Client: What is the target, and where does the binder sit?

Consultant: It is a putative restriction endonuclease domain-containing protein from Micromonospora, possibly just one domain of it. The site spans exposed strands and neighboring loops and helices, mixing hydrophobic and charged side chains.

Client: The target sequence is: MAQPTYEWRPPDRGWREQDLFDLPADGNRYEIIDGSLHVTPPAGPEHHELADEIRMAIRQTAPTGWRVIREIGVQVPGGNLIPDLTVLLPGAPRERMWAEPKNIALVMEVESTGSRRHDRFTKPALYAEAGIPHYWRVERGDFGPVVYRYRLGEGDHYELLSTIGPDDAVTVDEPWTMRLDPSVWPR

The starting 64-residue minibinder is: EETPPQKLIRAILEFLRKVNENGDDDDDDFEFVISYSEFEGMRGLYEDGDFSFSDLFRFFRRRR

Backbone model:
Amino acid sequence: MAQPTYEWRPPDRGWREQDLFDLPADGNRYEIIDGSLHVTPPAGPEHHELADEIRMAIRQTAPTGWRVIREIGVQVPGGNLIPDLTVLLPGAPRERMWAEPKNIALVMEVESTGSRRHDRFTKPALYAEAGIPHYWRVERGDFGPVVYRYRLGEGDHYELLSTIGPDDAVTVDEPWTMRLDPSVWPR
Amino acid sequence: EETPPQKLIRAILEFLRKVNENGDDDDDDFEFVISYSEFEGMRGLYEDGDFSFSDLFRFFRRRR
């Protein structure tokens, strides 16, 4: 079937970072992906409890001046995302509403079990294109959390560094040396 | 107090939530996607008092 040939539409303006100030303060997560506004309802207590435990584990040995913060905005090509956790380098501006990637060492996403099928590759691809060195993806499995740790490789894509299962107690050395023990995190 | 754009977004989300409540129990995918042109079109209808269920349905057919 032929497309209409006499109708022209200008490109969508797209949502922009400044438009986010016009959104309600209602607990929803508002992200810009490829110019579209993506709205996700608030996460439940279980999601927050897991994210908080991981934040504490990372924060426990964080070098002086590094900040480990939940739910702040991050600028990416074509959008604005809100990872569950962001690790900021020393000297990152404290009053900025949306962090620039050059000030970010790591972002982490905690995925809902089986619910986020729309694009497991879209967000990591955007973080990688933004140049963020480390990306962690956390899945909630039947036997507890599983952490997939990625590092930015050549060609602006992430390479898997390690997988930490629910019964693994390990010491990792990137982005700095820390102890991770998912067996003590909420199931 | 909310601004007019905030009130519109809230009205859109309330509508979408109602439609989702009448859907399947398996709805962990509560993500809604709104293009800017869709938002601007709905703003015109909202301010003119022409905001209707069918208009919202037309604007939000792009899920998945």

How do they meet?

Consultant: All structures and outcomes here are computed, not measured. Binder F32 and I34 pair backbone to backbone with target V39 and L37. The binder's first helix covers target D22, L23, P24 and Y30, and its second lies against target W15. Each variant edits the working design, the best binder so far.

Client: What does E31Q do?

Consultant: It is expected to make little difference. In this binder loop, glutamine keeps glutamate's packing and hydrogen bond with target H38, and trades a bond to H118 for one to T40. The charge seems dispensable. We keep E31.

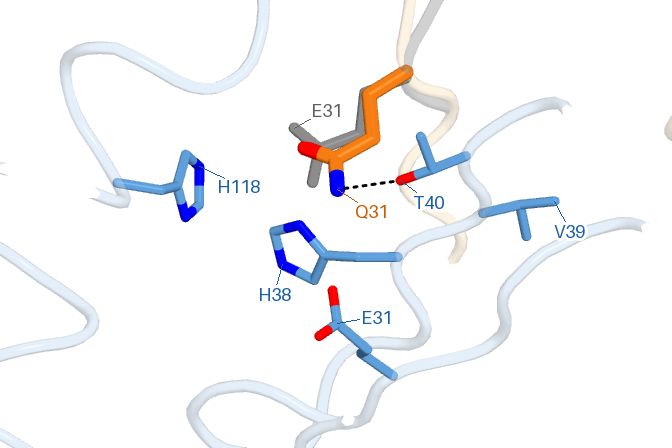
E31Q near target H38, T40 and H118, with the old side chain gray, the new orange and target residues blue. Each close-up shows one of several predicted models, with close polar atoms joined by dashes; only those that persist from model to model count as bonds in the text.

Client: And R10T + F39Y?

Consultant: That pair is expected to help, and becomes the working design. In the first helix, arginine grazes target P24 and D26, threonine only P24. In the second, tyrosine packs on target W15 as phenylalanine does, while adding a hydroxyl. These contacts don't explain the gain or show which edit supplies it.

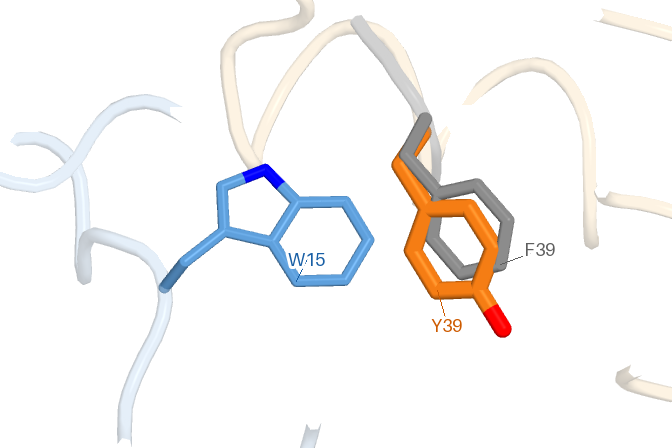
F39Y beside target W15.

Client: What about Q6L + L13A?

Consultant: No real change is expected, so neither is kept. Leucine loses glutamine's hydrogen bond to the target L23 backbone and its packing on L23 and P24. Alanine gives up packing on target Y30 and V39. The pose shifts, bringing binder L16 onto target V39 and T40, which may compensate.

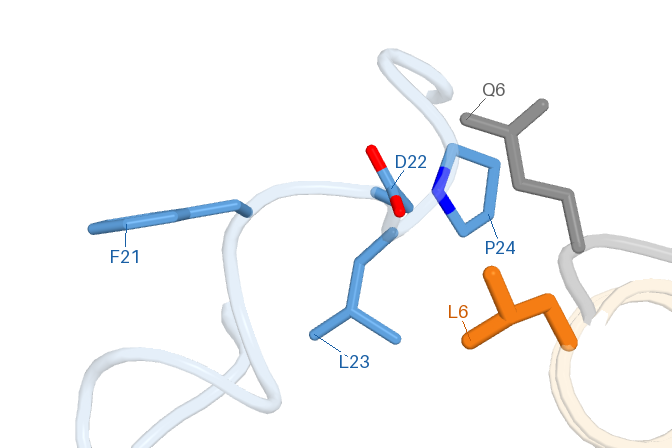
Q6L near target D22, L23 and P24.

Client: How does D29T + Y39V fare?

Consultant: It is expected to hurt. Binder loop position 29 merely switches from brushing target G114 to brushing P41. Valine still touches target W15, but probably covers it less well than an aromatic ring, though either edit could be responsible.

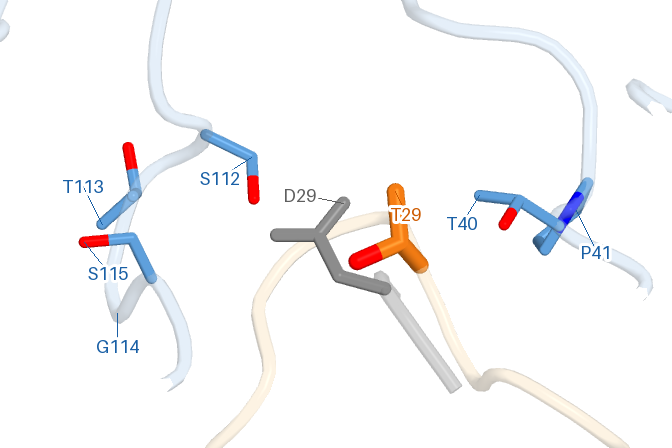
D29T near target P41 and G114.

Client: And D29E + Y36K?

Consultant: Expect this one to hurt badly. Glutamate forms a salt bridge with target R116, and lysine, in the second helix, forms one with target D19. But tyrosine's packing on target R13 goes, the pose shifts, and binder Q6 leaves target L23 and P24. Exposed salt bridges may be poor payment for lost packing.

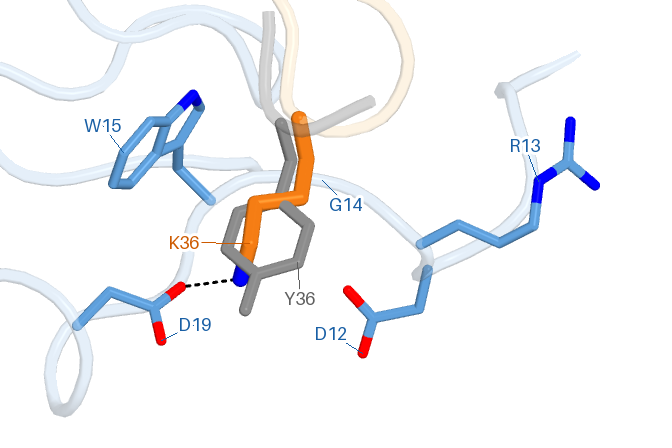
Y36K near target R13, G14, W15 and D19.

Client: What happens with Y36W?

Consultant: Tryptophan is expected to help, and we carry it forward. It retains tyrosine's packing on target R13, G14 and W15 and extends to D19, while binder S37 gains a backbone hydrogen bond to target D12. The broader ring plausibly covers this loop better.

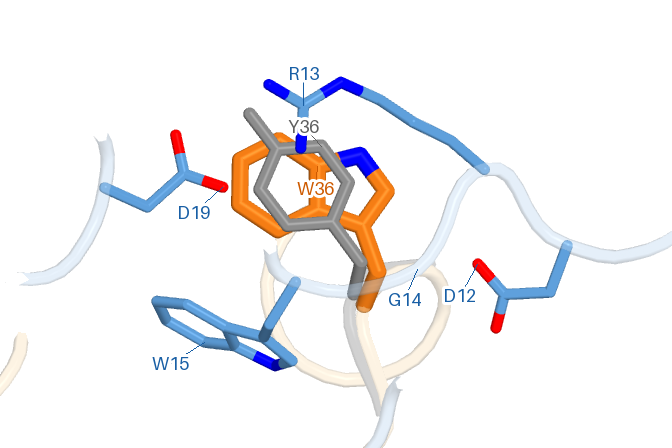
Y36W among target D12, R13, G14, W15 and D19.

Client: What of S37D + S54D?

Consultant: The expected effect is neutral, and both serines stay. Aspartate 37 keeps the backbone bond to target D12 and adds packing, but puts like charges together, so the effects may cancel. Position 54, in the binder's third helix, has no lasting target contact either way.

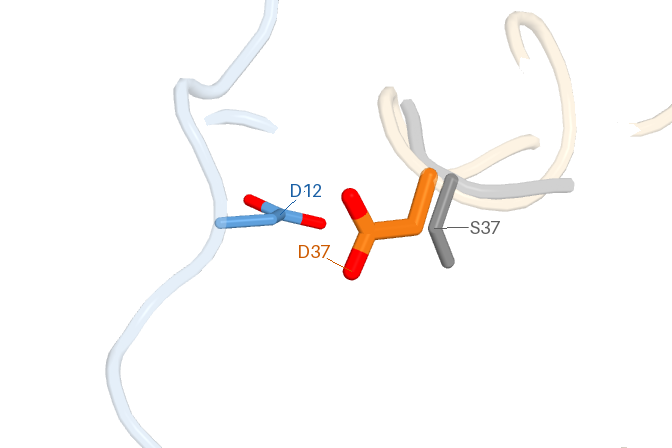
S37D beside target D12.

Client: And Q6Y + R17H?

Consultant: Together they are expected to hurt severely. Tyrosine packs on target P24 but loses glutamine's bond and packing with L23, and histidine loses arginine's faint touch on target N28. The pose shifts, pulling binder P5 off target D22 and binder L13 off target V39. The Q6L variant tolerates losing that bond, so ring bulk or the histidine may matter more.

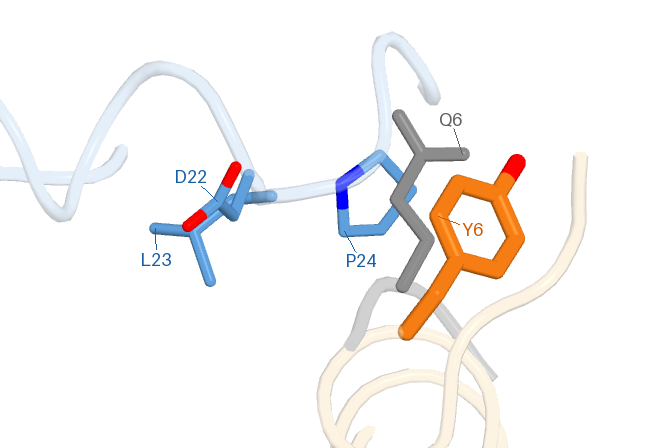
Q6Y near target D22, L23 and P24.

Client: How about I9M + R17F?

Consultant: These first-helix edits are expected to help, and both join the working design. Isoleucine packs on target L23 and P24; the longer, flexible methionine also reaches W15. Phenylalanine replaces the glancing contact with target N28 by packing on P41. Both add hydrophobic contact, so the credit can't be divided.

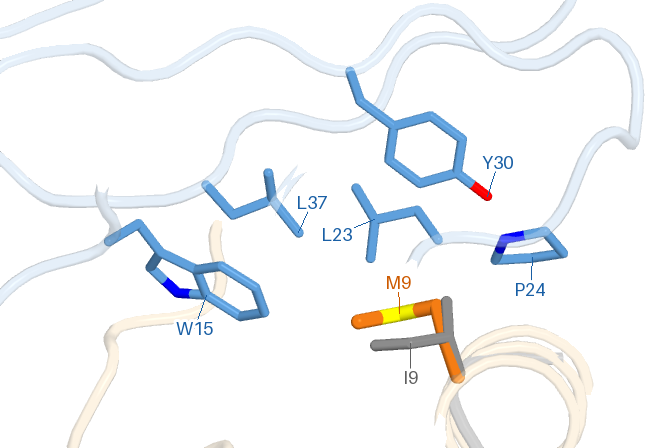
I9M among target W15, L23, P24, Y30 and L37.

Client: What does S37D do alone?

Consultant: It is expected to leave things about level. Again the backbone bond to target D12 persists, and extra packing comes with likely charge repulsion. S37 stays.

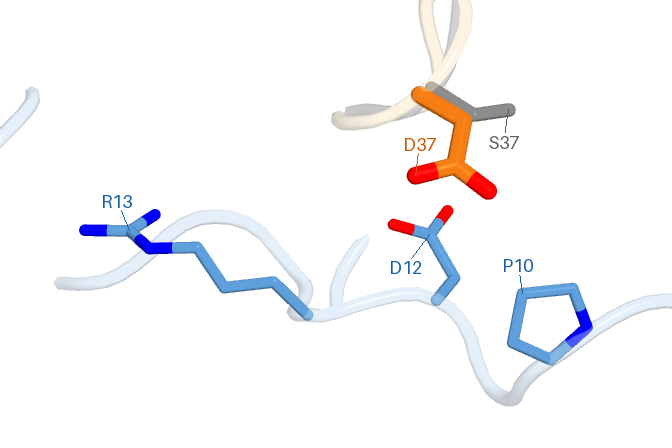
S37D near target P10, D12 and R13.

Client: And F15V + I34L?

Consultant: This variant is expected to hurt. Leucine preserves the binder strand's backbone bonds to target W15 and L37, and position 15, in the first helix, has no stable target contact before or after. Binder S37 even gains a hydrogen bond to target D12, so the contacts leave the decline unexplained.

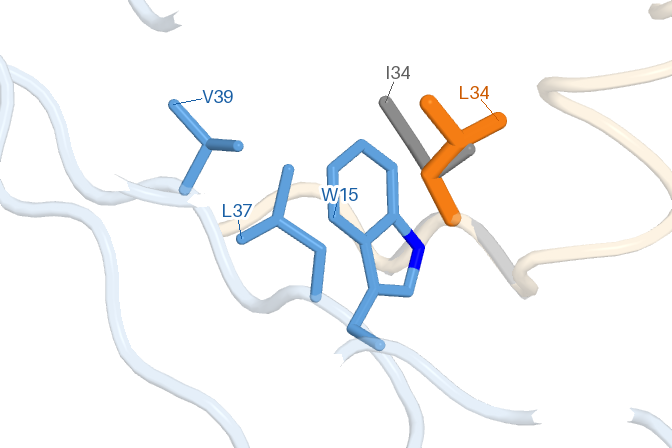
I34L near target W15, L37 and V39.

Client: What about F30D + S37D?

Consultant: It should neither help nor hurt appreciably, and we leave it out. Aspartate 30, in the binder loop, packs on target P41 as phenylalanine does, suggesting a ring is optional there. Aspartate 37 behaves as before, and binder W36 gains a backbone bond to target D12.

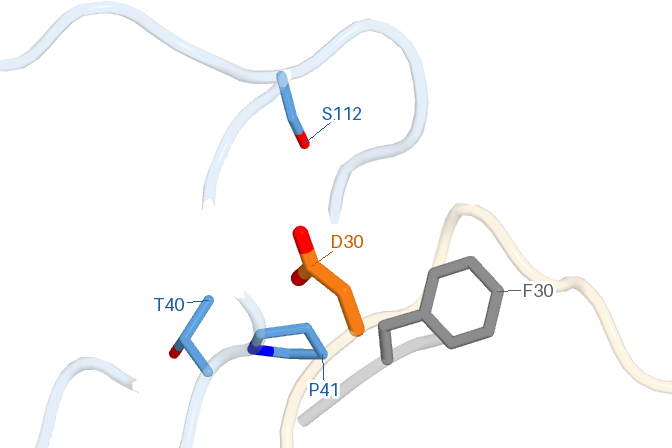
F30D near target T40, P41 and S112.

Client: And F32H?

Consultant: That edit is expected to hurt greatly. F32 pairs its backbone with target V39, but with histidine the binder has no reliable predicted placement. Histidine offers the same backbone groups, so the hydrophobic ring probably supports the strand or the binder's fold.

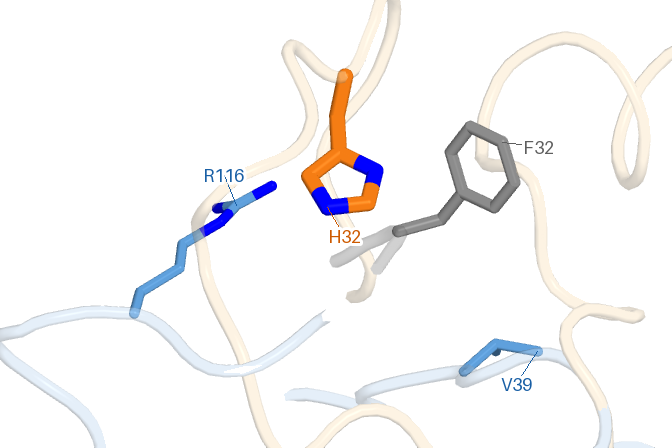
F32H near target V39 and R116, with the variant laid onto the earlier design's pose.

Client: How does E31A + Y39F fare?

Consultant: It is expected to hurt. Alanine removes a negative charge near target D119, but loses the hydrogen bond and packing on target H38, only skimming V39 and T40. Phenylalanine still packs on target W15. Since glutamine is tolerated at 31, losing H38 is a plausible cause, though the missing tyrosine hydroxyl may contribute.

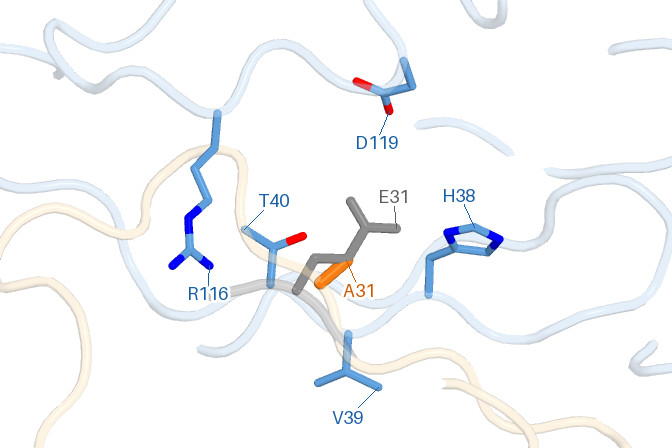
E31A near target H38, V39, T40 and D119.

Client: What about D28E + F30W?

Consultant: These loop edits are expected to hurt heavily. Position 28 moves its light contacts from target T113 and S115 to A43, H47 and S112. Tryptophan only grazes target T40 and P41, losing phenylalanine's packing on P41. Binder I34 gains packing on target W15 and L37, but binder P5 and Q6 lose theirs on target D22 and L23. Larger side chains may fit this loop poorly.

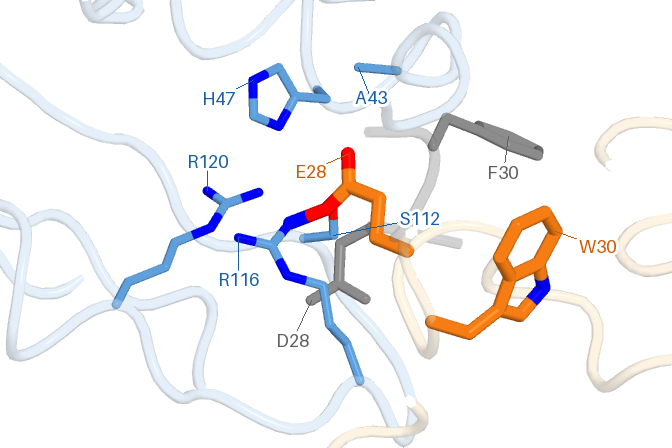
D28E + F30W near target A43, H47, S112, R116 and R120, with the old binder laid onto the new pose.

Client: And P5R?

Consultant: Arginine is expected to hurt, although it keeps the packing on target D22 and adds a salt bridge to it. Proline's rigidity may suit the start of the binder's first helix better.

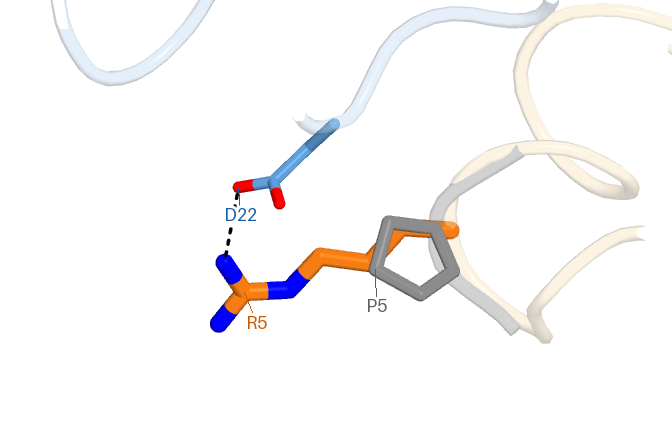
P5R beside target D22.

Client: What does F15V do alone?

Consultant: By itself it is expected to hurt. Neither residue holds a target contact, and binder S37 again gains a hydrogen bond to target D12. Phenylalanine may support the binder's own core, and valine is also a poorer helix former. This could explain the F15V + I34L result without implicating leucine.

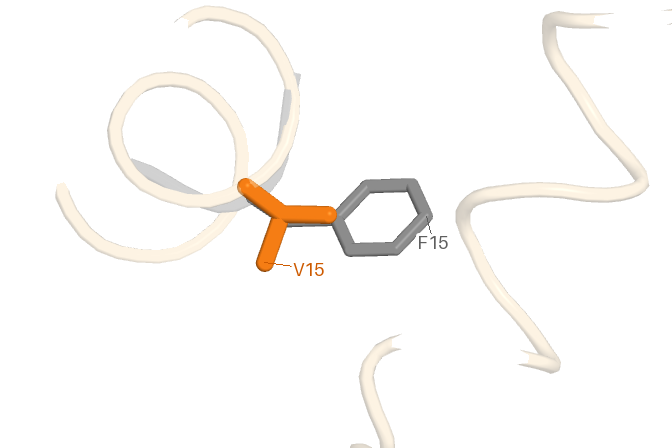
F15V, with no target residue close enough to be drawn.

Client: Which design comes out best?

Consultant: The one carrying I9M + R10T + R17F + Y36W + F39Y. It is predicted to be far better than the start, with a confidently modelled interface.

Its sequence is: EETPPQKLMTAILEFLFKVNENGDDDDDDFEFVISWSEYEGMRGLYEDGDFSFSDLFRFFRRRR

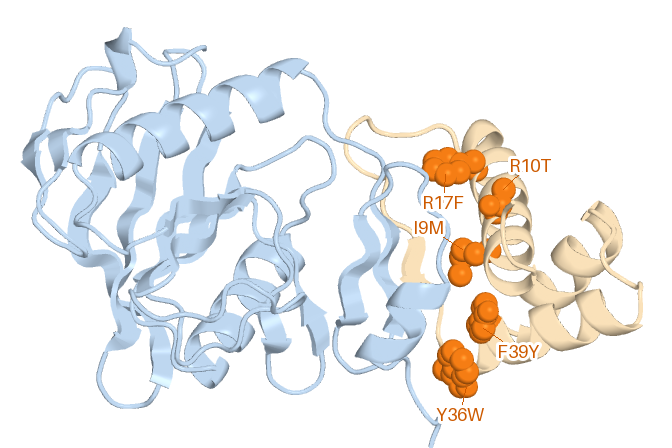
The final complex, target pale blue and binder pale orange, with side chains that differ from the start as orange spheres.

Client: So what does this target want from a binder?

Consultant: The predictions favor a binder strand, with F32 and I34, paired to target V39 and L37, and hydrophobic cover around target W15. The clearest single gain is tryptophan at binder position 36. Methionine at 9, phenylalanine at 17 against target P41, and tyrosine at 39 are favored too, though each gain comes from a paired edit. Binder position 31 suits glutamate or glutamine, which can hydrogen-bond to target H38, while 37 accepts serine or aspartate.

They also favor keeping binder P5 and F15, even though F15 makes no steady target contact. Avoid histidine at binder position 32, and be wary of tyrosine at 6, enlarging both 28 and 30, or giving up a ring or proline for a salt bridge.